The chemical problem at this site on a Bacillota N-acetyltransferase was its mixed surface. Carboxylates lay beside arginines, aromatic rings and small nonpolar loop residues, so a binder had to cover greasy patches without burying unpaired charges.

Target sequence: MIRPLVESDFNAAIQIVNRNWKNVYVGYVNQGLLNDAGCQERSQQLREDFINHRLSEYVWEESGQILGLLSMGTTADTDKASAFEIWRIYIAAEAQGKGIGGRLLVFAEQMAKENGYSEIIIWAFSENARAIRFYQKYGYQIDKKAYLNAPYLTYGTRLSKNIS

Starting minibinder, 68 residues: MDPLEIIESVDESKLTPRERAAYRDIKKRARRYRKSGVDQSLLEAVATGFQRGDPVLRIYLYMRRAFA

Co-folded model of the target and the binder:
Amino acid sequence: MIRPLVESDFNAAIQIVNRNWKNVYVGYVNQGLLNDAGCQERSQQLREDFINHRLSEYVWEESGQILGLLSMGTTADTDKASAFEIWRIYIAAEAQGKGIGGRLLVFAEQMAKENGYSEIIIWAFSENARAIRFYQKYGYQIDKKAYLNAPYLTYGTRLSKNIS
Amino acid sequence: MDPLEIIESVDESKLTPRERAAYRDIKKRARRYRKSGVDQSLLEAVATGFQRGDPVLRIYLYMRRAFA
């Protein structure tokens, strides 16, 4: 079930994020983002986004276990200033392939509608073909590709969906 | 020149309140990155952005996405 993130969830949520980064991105993202210092910085940013109300944070919980994280809010992209953005969507490896990602996408789209948005966007690393196919399956369309400079040093793909 | 010195040398008097808040957060994060051993290529890119005259808010958004 989807519920708001609370402070006691942070350790479980950040383990999901950092494990996904190490398992999925290791072949194409700058390795300097995958060490302990990079993991600690991602942890700090998740906490700051929550404490300062910069992003809306939700978890997927089953039987007291945190299996997913969703972070969403206004986009930083100036060419999409009126769009809602999914900033983080991560599923624990043991829970992947069970439709949880689709449930999180539908929830994010409903929240965007309730907040008056008609467009939702997400970035994926361009080499993450599985994620891109997943978003396309849910009606997202590629609208931009860009080289992501340091620290990433790889290409990114932005996808967009009209949710009017 | 040291990337952190470049980042910390920006004249705040010319910034809007929103830009100044972003710039102060950039400085806070840059100091944390220097201390933590996070990949220093981010600091170099941020410093290059300031040297190039990039908008402060664009540099800030770039920095915030790095670990999102």

All structures and binding outcomes here were computed, not measured. Each trial modified the best design so far, the current lead. Mutated positions belong to the binder, and the residues they touched belong to the target.

## Trial 1

The mutations were R to H at position 64 and F to Q at position 67, both in helix 4. R64 had paired with target D49, and F67 had rested against L33, E41, R42 and Q45. Predicted binding fell sharply relative to the starting design. No reliable pose emerged, so blaming the lost ring packing or salt bridge remained an inference.

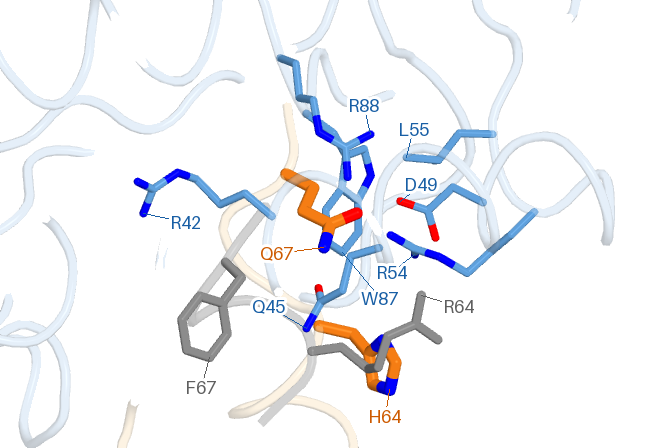
F67Q and R64H overlaid on the earlier pose, with old side chains gray, new ones orange and target residues, including R42, Q45 and D49, blue. These views use one predicted model apiece and draw its polar contacts as dashes; the description keeps to bonds found in a majority of the models.

## Trial 2

V to L at position 38 came with A to D at position 68. In the binder's loops, V38 had touched A37, while A68 had grazed W21, W87, R88 and their neighbors. This variant was predicted to engage less tightly than the current lead. Its placement was uncertain, leaving the cause open.

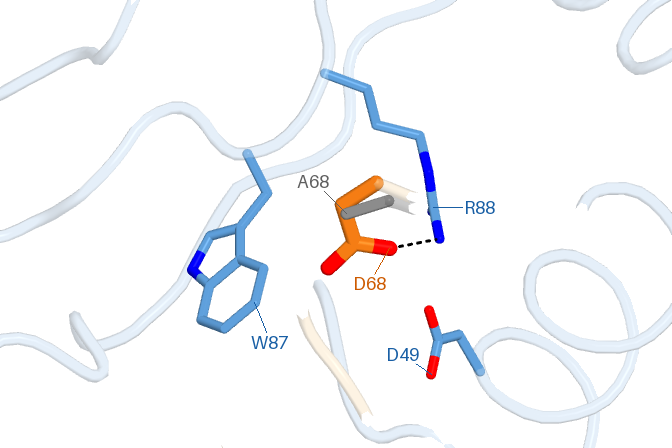
A68D with target D49, W87 and R88.

## Trial 3

This trial combined G to V at position 37, a loop residue skimming target N35 and A37, with F to H at position 67, the ring against L33 and R42. Modelled affinity decreased, without a dependable pose. Histidine may have been too polar to replace phenylalanine.

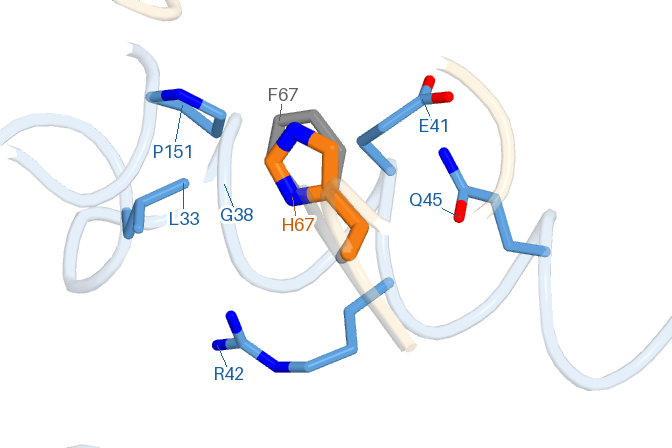
F67H among target L33, E41, R42 and Q45.

## Trial 4

Y to R at position 33, in helix 2, accompanied A to L at position 66. Y33 had hydrogen-bonded to E41 and Q45, and A66 had sat against P151 with a backbone bond to Y152. The pair greatly reduced predicted binding. The complex could not be modelled confidently, though leucine might have crowded the target loop.

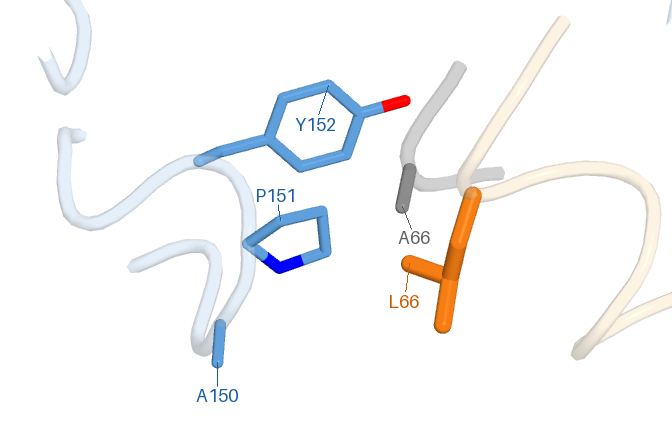
A66L beside target A150, P151 and Y152.

## Trial 5

The mutations were Y to L at position 62, which had bonded to the A150 backbone, and R to Q at position 64, the partner of D49. The variant was expected to bind about as tightly as the current lead. L62 only brushed A150, and Q64 made a backbone hydrogen bond with Q45. Neither original side chain seemed essential here, which shifted suspicion in trial 1 toward position 67.

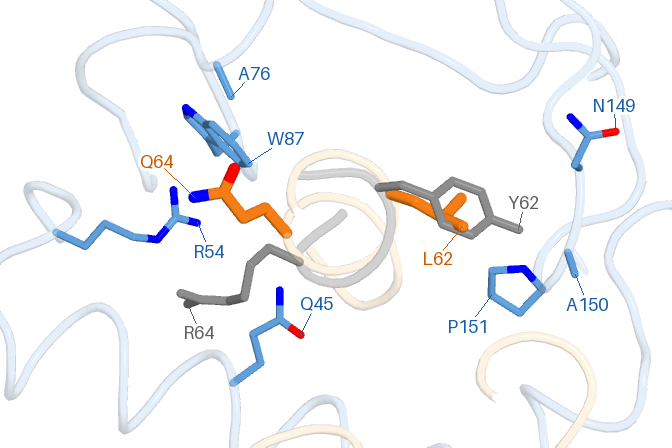
R64Q and Y62L with target Q45, R54 and A150.

## Trial 6

R to P at position 32 was paired with R to M at position 65. R32 had formed salt bridges with E41 and E48, and R65 with D77 and E85 while lying on W87. Computed affinity dropped steeply, and no trustworthy pose remained. Both acidic patches presumably lost a partner, and proline may also have disrupted helix 2.

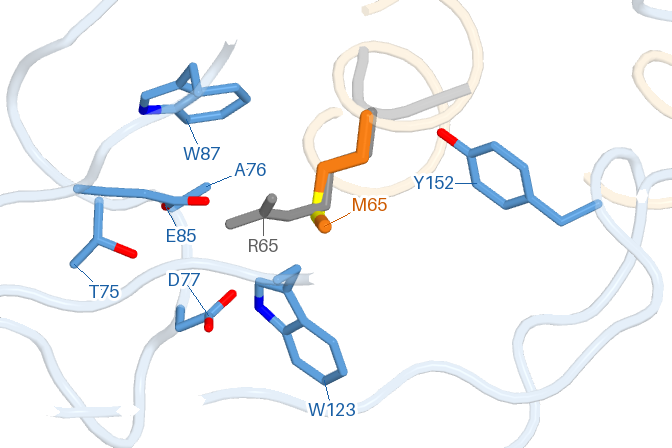
R65M overlaid on the earlier pose, near target D77, E85 and W87.

## Trial 7

D to Q at position 39 joined R to D at position 65. Loop residue D39 had bonded to N30 and touched G32, while R65 had bridged D77 and E85. These mutations reduced predicted binding. The pose was unresolved, but an aspartate facing those carboxylates would plausibly have been repelled.

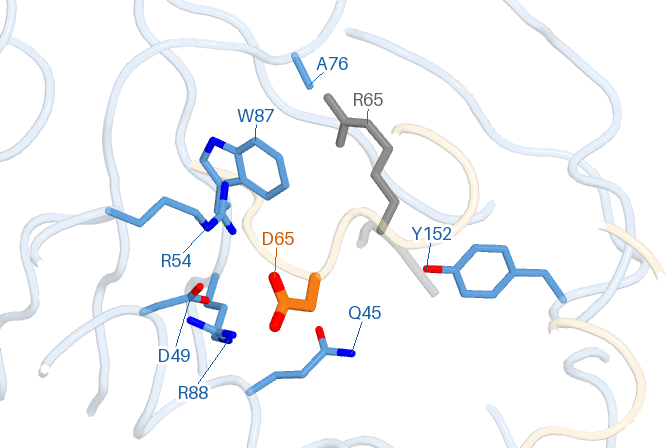
R65D overlaid on the earlier pose, with target A76, W87 and Y152.

## Trial 8

R to H at position 29 and R to N at position 32 replaced helix 2 arginines that had both paired with E48, the latter also with E41. The binder was predicted to hold less tightly than the current lead. It had no convincing placement, and lost charge complementarity was only a likely cause.

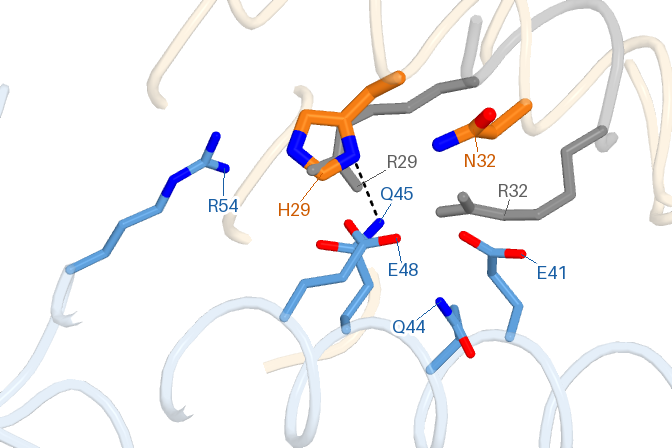
R29H and R32N near target E41, Q45 and E48.

## Trial 9

Y to H at position 62, the partner of the A150 backbone, came with A to P at position 68, the loosely touching terminus. Modelled affinity roughly matched the current lead, still the starting design. H62 kept the hydrogen bond, while P68 met Y152 and made a backbone bond with R88. These additions may have offset binder Y33 losing its bond to E41.

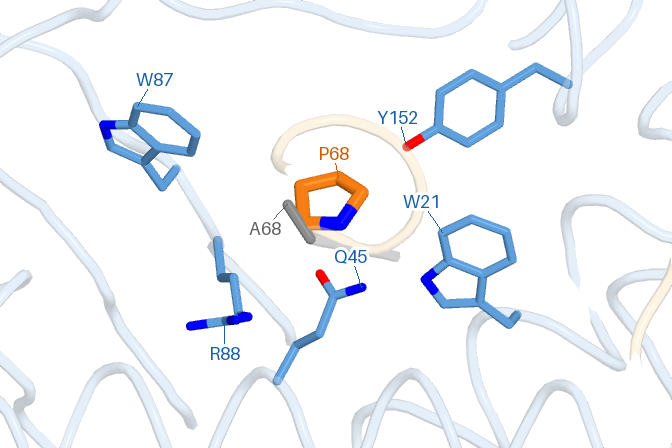
A68P with target W21, R88 and Y152.

## Trial 10

The mutations were R to M at position 29, which had paired with E48, and L to G at position 61, which had leaned on A76 from helix 4. Predicted binding improved greatly, and both were carried forward.

Neither new residue touched much. Elsewhere, however, binder K28 picked up E48, D25 paired with R54, and R18 bonded to the T75 backbone, while binder Y33, R65 and A66 gave up some contacts. Removing bulk or surplus charge may have let the helices settle differently, but neither mutation could be credited alone.

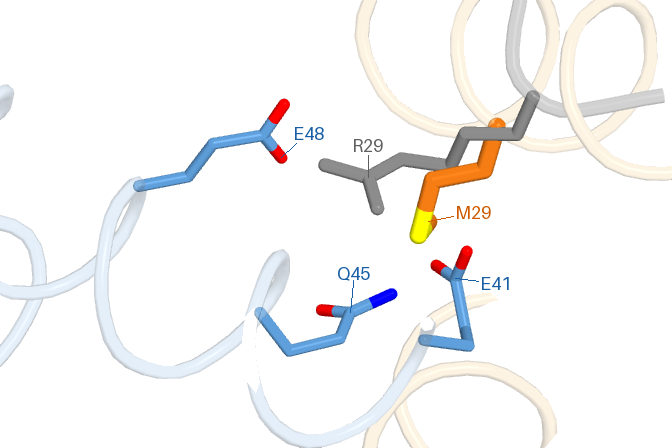
R29M near target E41, Q45 and E48.

## Trial 11

R to H at position 32 accompanied A to I at position 45, in helix 3. R32 had bridged E41 and E48, and A45 had scarcely reached A150. The variant was predicted to engage far less tightly than the new lead. H32 hydrogen-bonded to E41 but formed neither salt bridge, a loss that I45 touching N149 apparently could not repay.

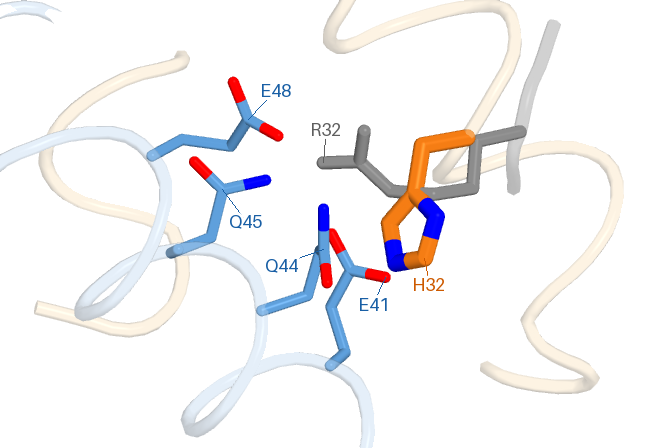
R32H with target E41, Q44 and E48.

## Trial 12

V to Y at position 38 and D to T at position 39 altered the loop that had contacted target A37, N30 and G32. Computed affinity decreased sharply. Y38 covered G32 and A37 and bonded to the target backbone, but T39 had no lasting contact. The lost N30 bond or the extra bulk may have outweighed those gains.

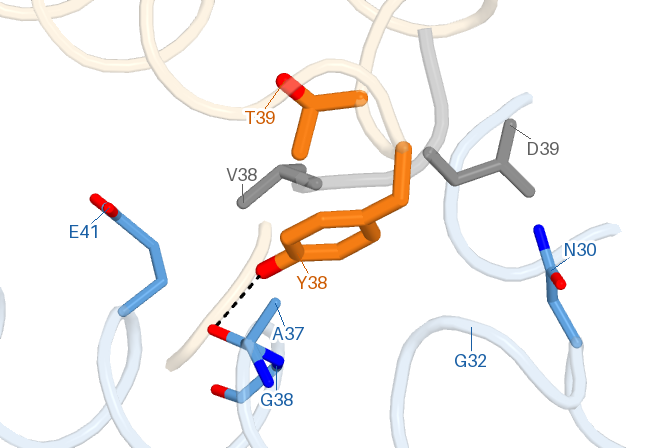
V38Y and D39T beside target N30, G32 and A37.

## Trial 13

Y to E at position 62 came with F to W at position 67. Y62 had by now spread along target N149 to Y152, and F67 still lay against L33, E41, R42 and Q45. The pair strongly reduced predicted binding. W67 kept those partners and added G38, whereas E62 disengaged. Uncovering the target loop or forcing in a larger ring could each have contributed.

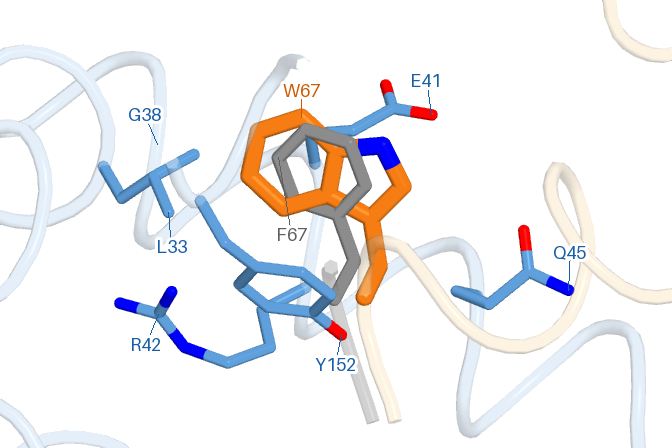
F67W among target L33, G38, E41, R42 and Q45.

## Trial 14

The mutations were M to H at position 29, which had grazed Q45, and S to M at position 41, which had grazed A150 and P151 from helix 3. The binder was expected to hold much less tightly than the current lead. Yet H29 pressed against Q45, and M41 against A150 and L153, so the contacts did not explain the drop.

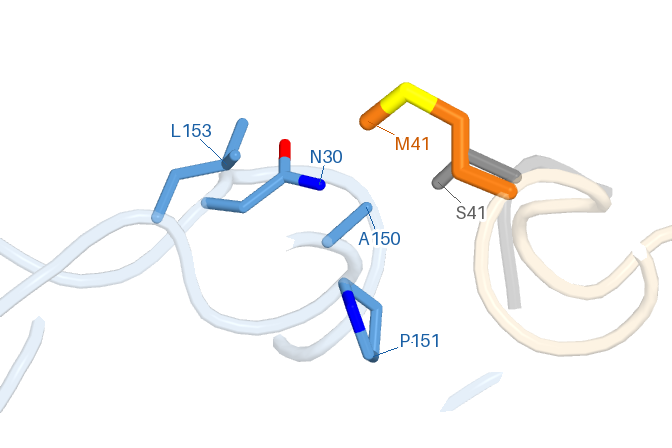
S41M near target A150, P151 and L153.

## Trial 15

G to K at position 37 joined R to D at position 58, in helix 4. G37 had lightly touched target N35 and A37, and R58 had skimmed A76 and T78. Modelled affinity increased, and this variant became the current lead.

K37 stayed peripheral, while D58 hydrogen-bonded to both the side chain and backbone of T78, which binder L57 also reached. A short hydrogen-bond acceptor seemed to suit this loop despite the nearby charge of target D77, although D58 was never tested alone.

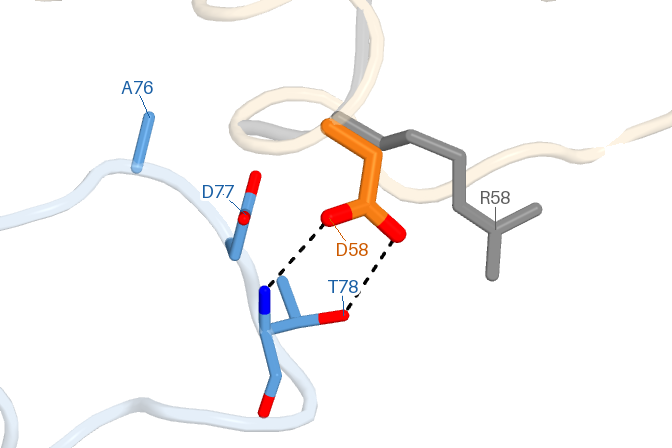
R58D beside target A76, D77 and T78.

## Trial 16

Y to I at position 33 and S to N at position 36 both lay in helix 2. Y33 had touched E41 and bonded to Q45, while S36 had no persistent partner. The pair improved predicted binding and was kept. I33 made no stable contact and N36 only brushed A37, but binder M29 and R64 now engaged Q45, and R32 lay against E41. Removing the ring may have let these neighbors fit better.

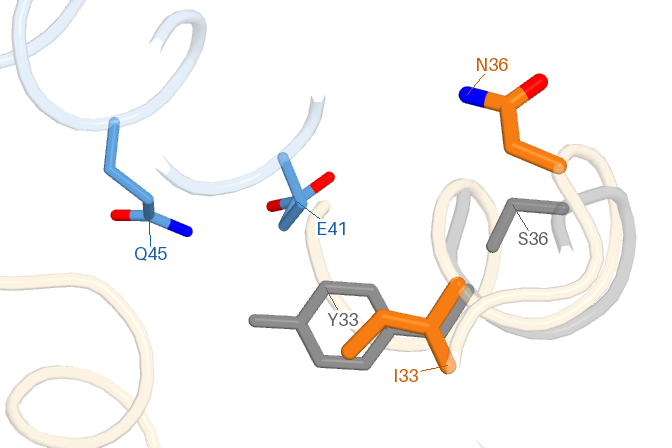
Y33I and S36N with target E41 and Q45.

## Trial 17

L to F at position 42, a helix 3 contact with P151, came with R to V at position 65. R65 had paired with D77 and E85, bonded to T75 and lain against W87 and W123. The variant was predicted to engage far less tightly than the current lead. F42 added L33, but V65 touched only Y152, probably lacking the reach and charge for that acidic, aromatic pocket.

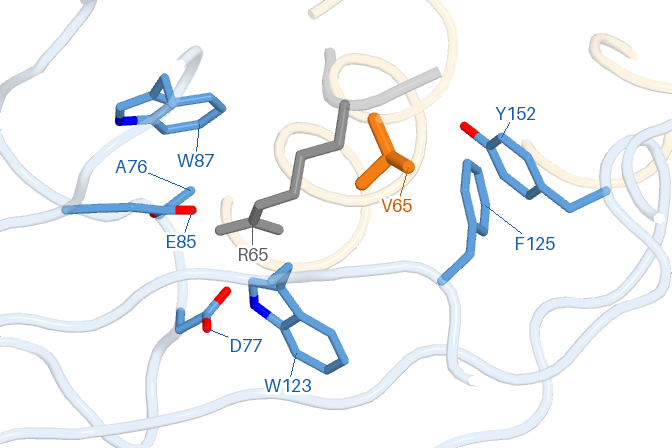
R65V with target D77, E85, W87, W123 and Y152.

## Trial 18

The mutations were S to E at position 41, marginally near N30, A150 and P151, and A to S at position 68, whose backbone had bonded to W21 and Y90. Computed affinity decreased. Binder E41 bonded to N30 and touched A150, while S68 kept its bonds and added R88. The cost may have arisen elsewhere, as binder Y62 lost contacts with P151 and Y152, and R65 lost T75.

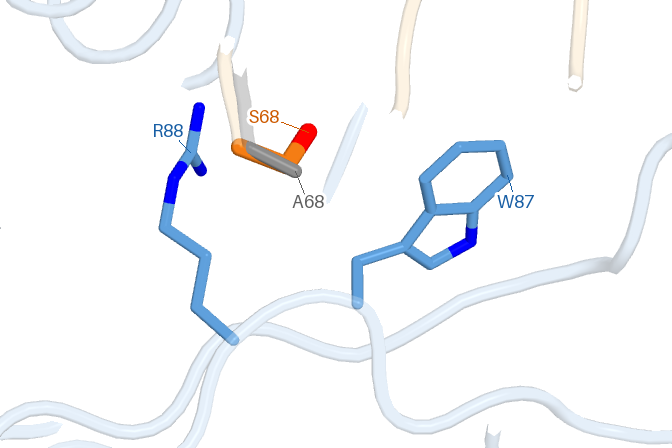
A68S near target W87 and R88.

## Trial 19

M to L at position 29, which had rested on Q45, accompanied V to P at position 38, which had rested on A37. These mutations reduced predicted binding. L29 shifted to E41 and P38 retained A37, but binder Y62 lost P151, and A66 lost L33 and R42. This suggested that helix 4 sat less well.

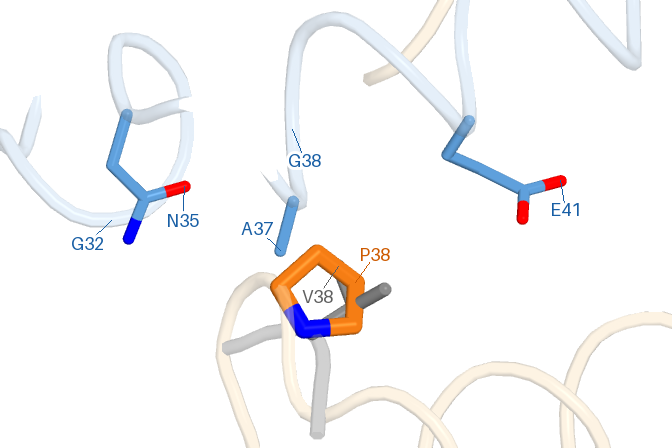
V38P near target G32, N35 and A37.

## What the predictions favored

The best design overall came from trial 16. It carried M29, I33, N36, K37, D58 and G61, had a confidently modelled interface, and was predicted to bind far better than the start.

Its sequence: MDPLEIIESVDESKLTPRERAAYRDIKKMARRIRKNKVDQSLLEAVATGFQRGDPVLDIYGYMRRAFA

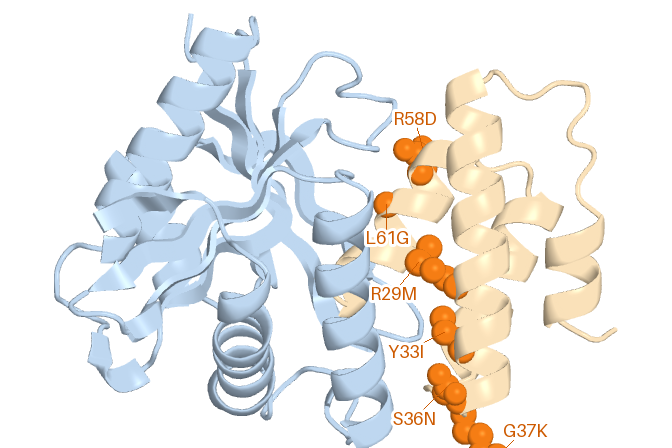
The whole final complex, with the target pale blue, the binder pale orange and side chains that differ from the start as orange spheres.

Mutations always came in pairs, so preferences at single positions were inferences. The predictions favored long, positive side chains at the acidic patches, with binder R32 facing E41 and E48, and R65 reaching D77 and E85 alongside the tryptophans. They also favored phenylalanine at 67 against L33 and R42, valine at 38 on A37, and aspartate at 39 bonded to N30. Every variant that replaced one of these scored below its lead.

Around that core, the best model used binder D25 and K28 for further salt bridges, D58 to hydrogen-bond with T78, and Y62 along the P151 loop, though leucine and histidine had been tolerated there earlier. It kept positions 61, 66 and 68 small, with methionine at 29 and isoleucine at 33. The predictions argued against removing the anchoring arginines, putting polar or larger side chains at 67, placing acids at 62, 65 or 68, and enlarging 38 or 41, where extra local contacts came with weaker expected binding.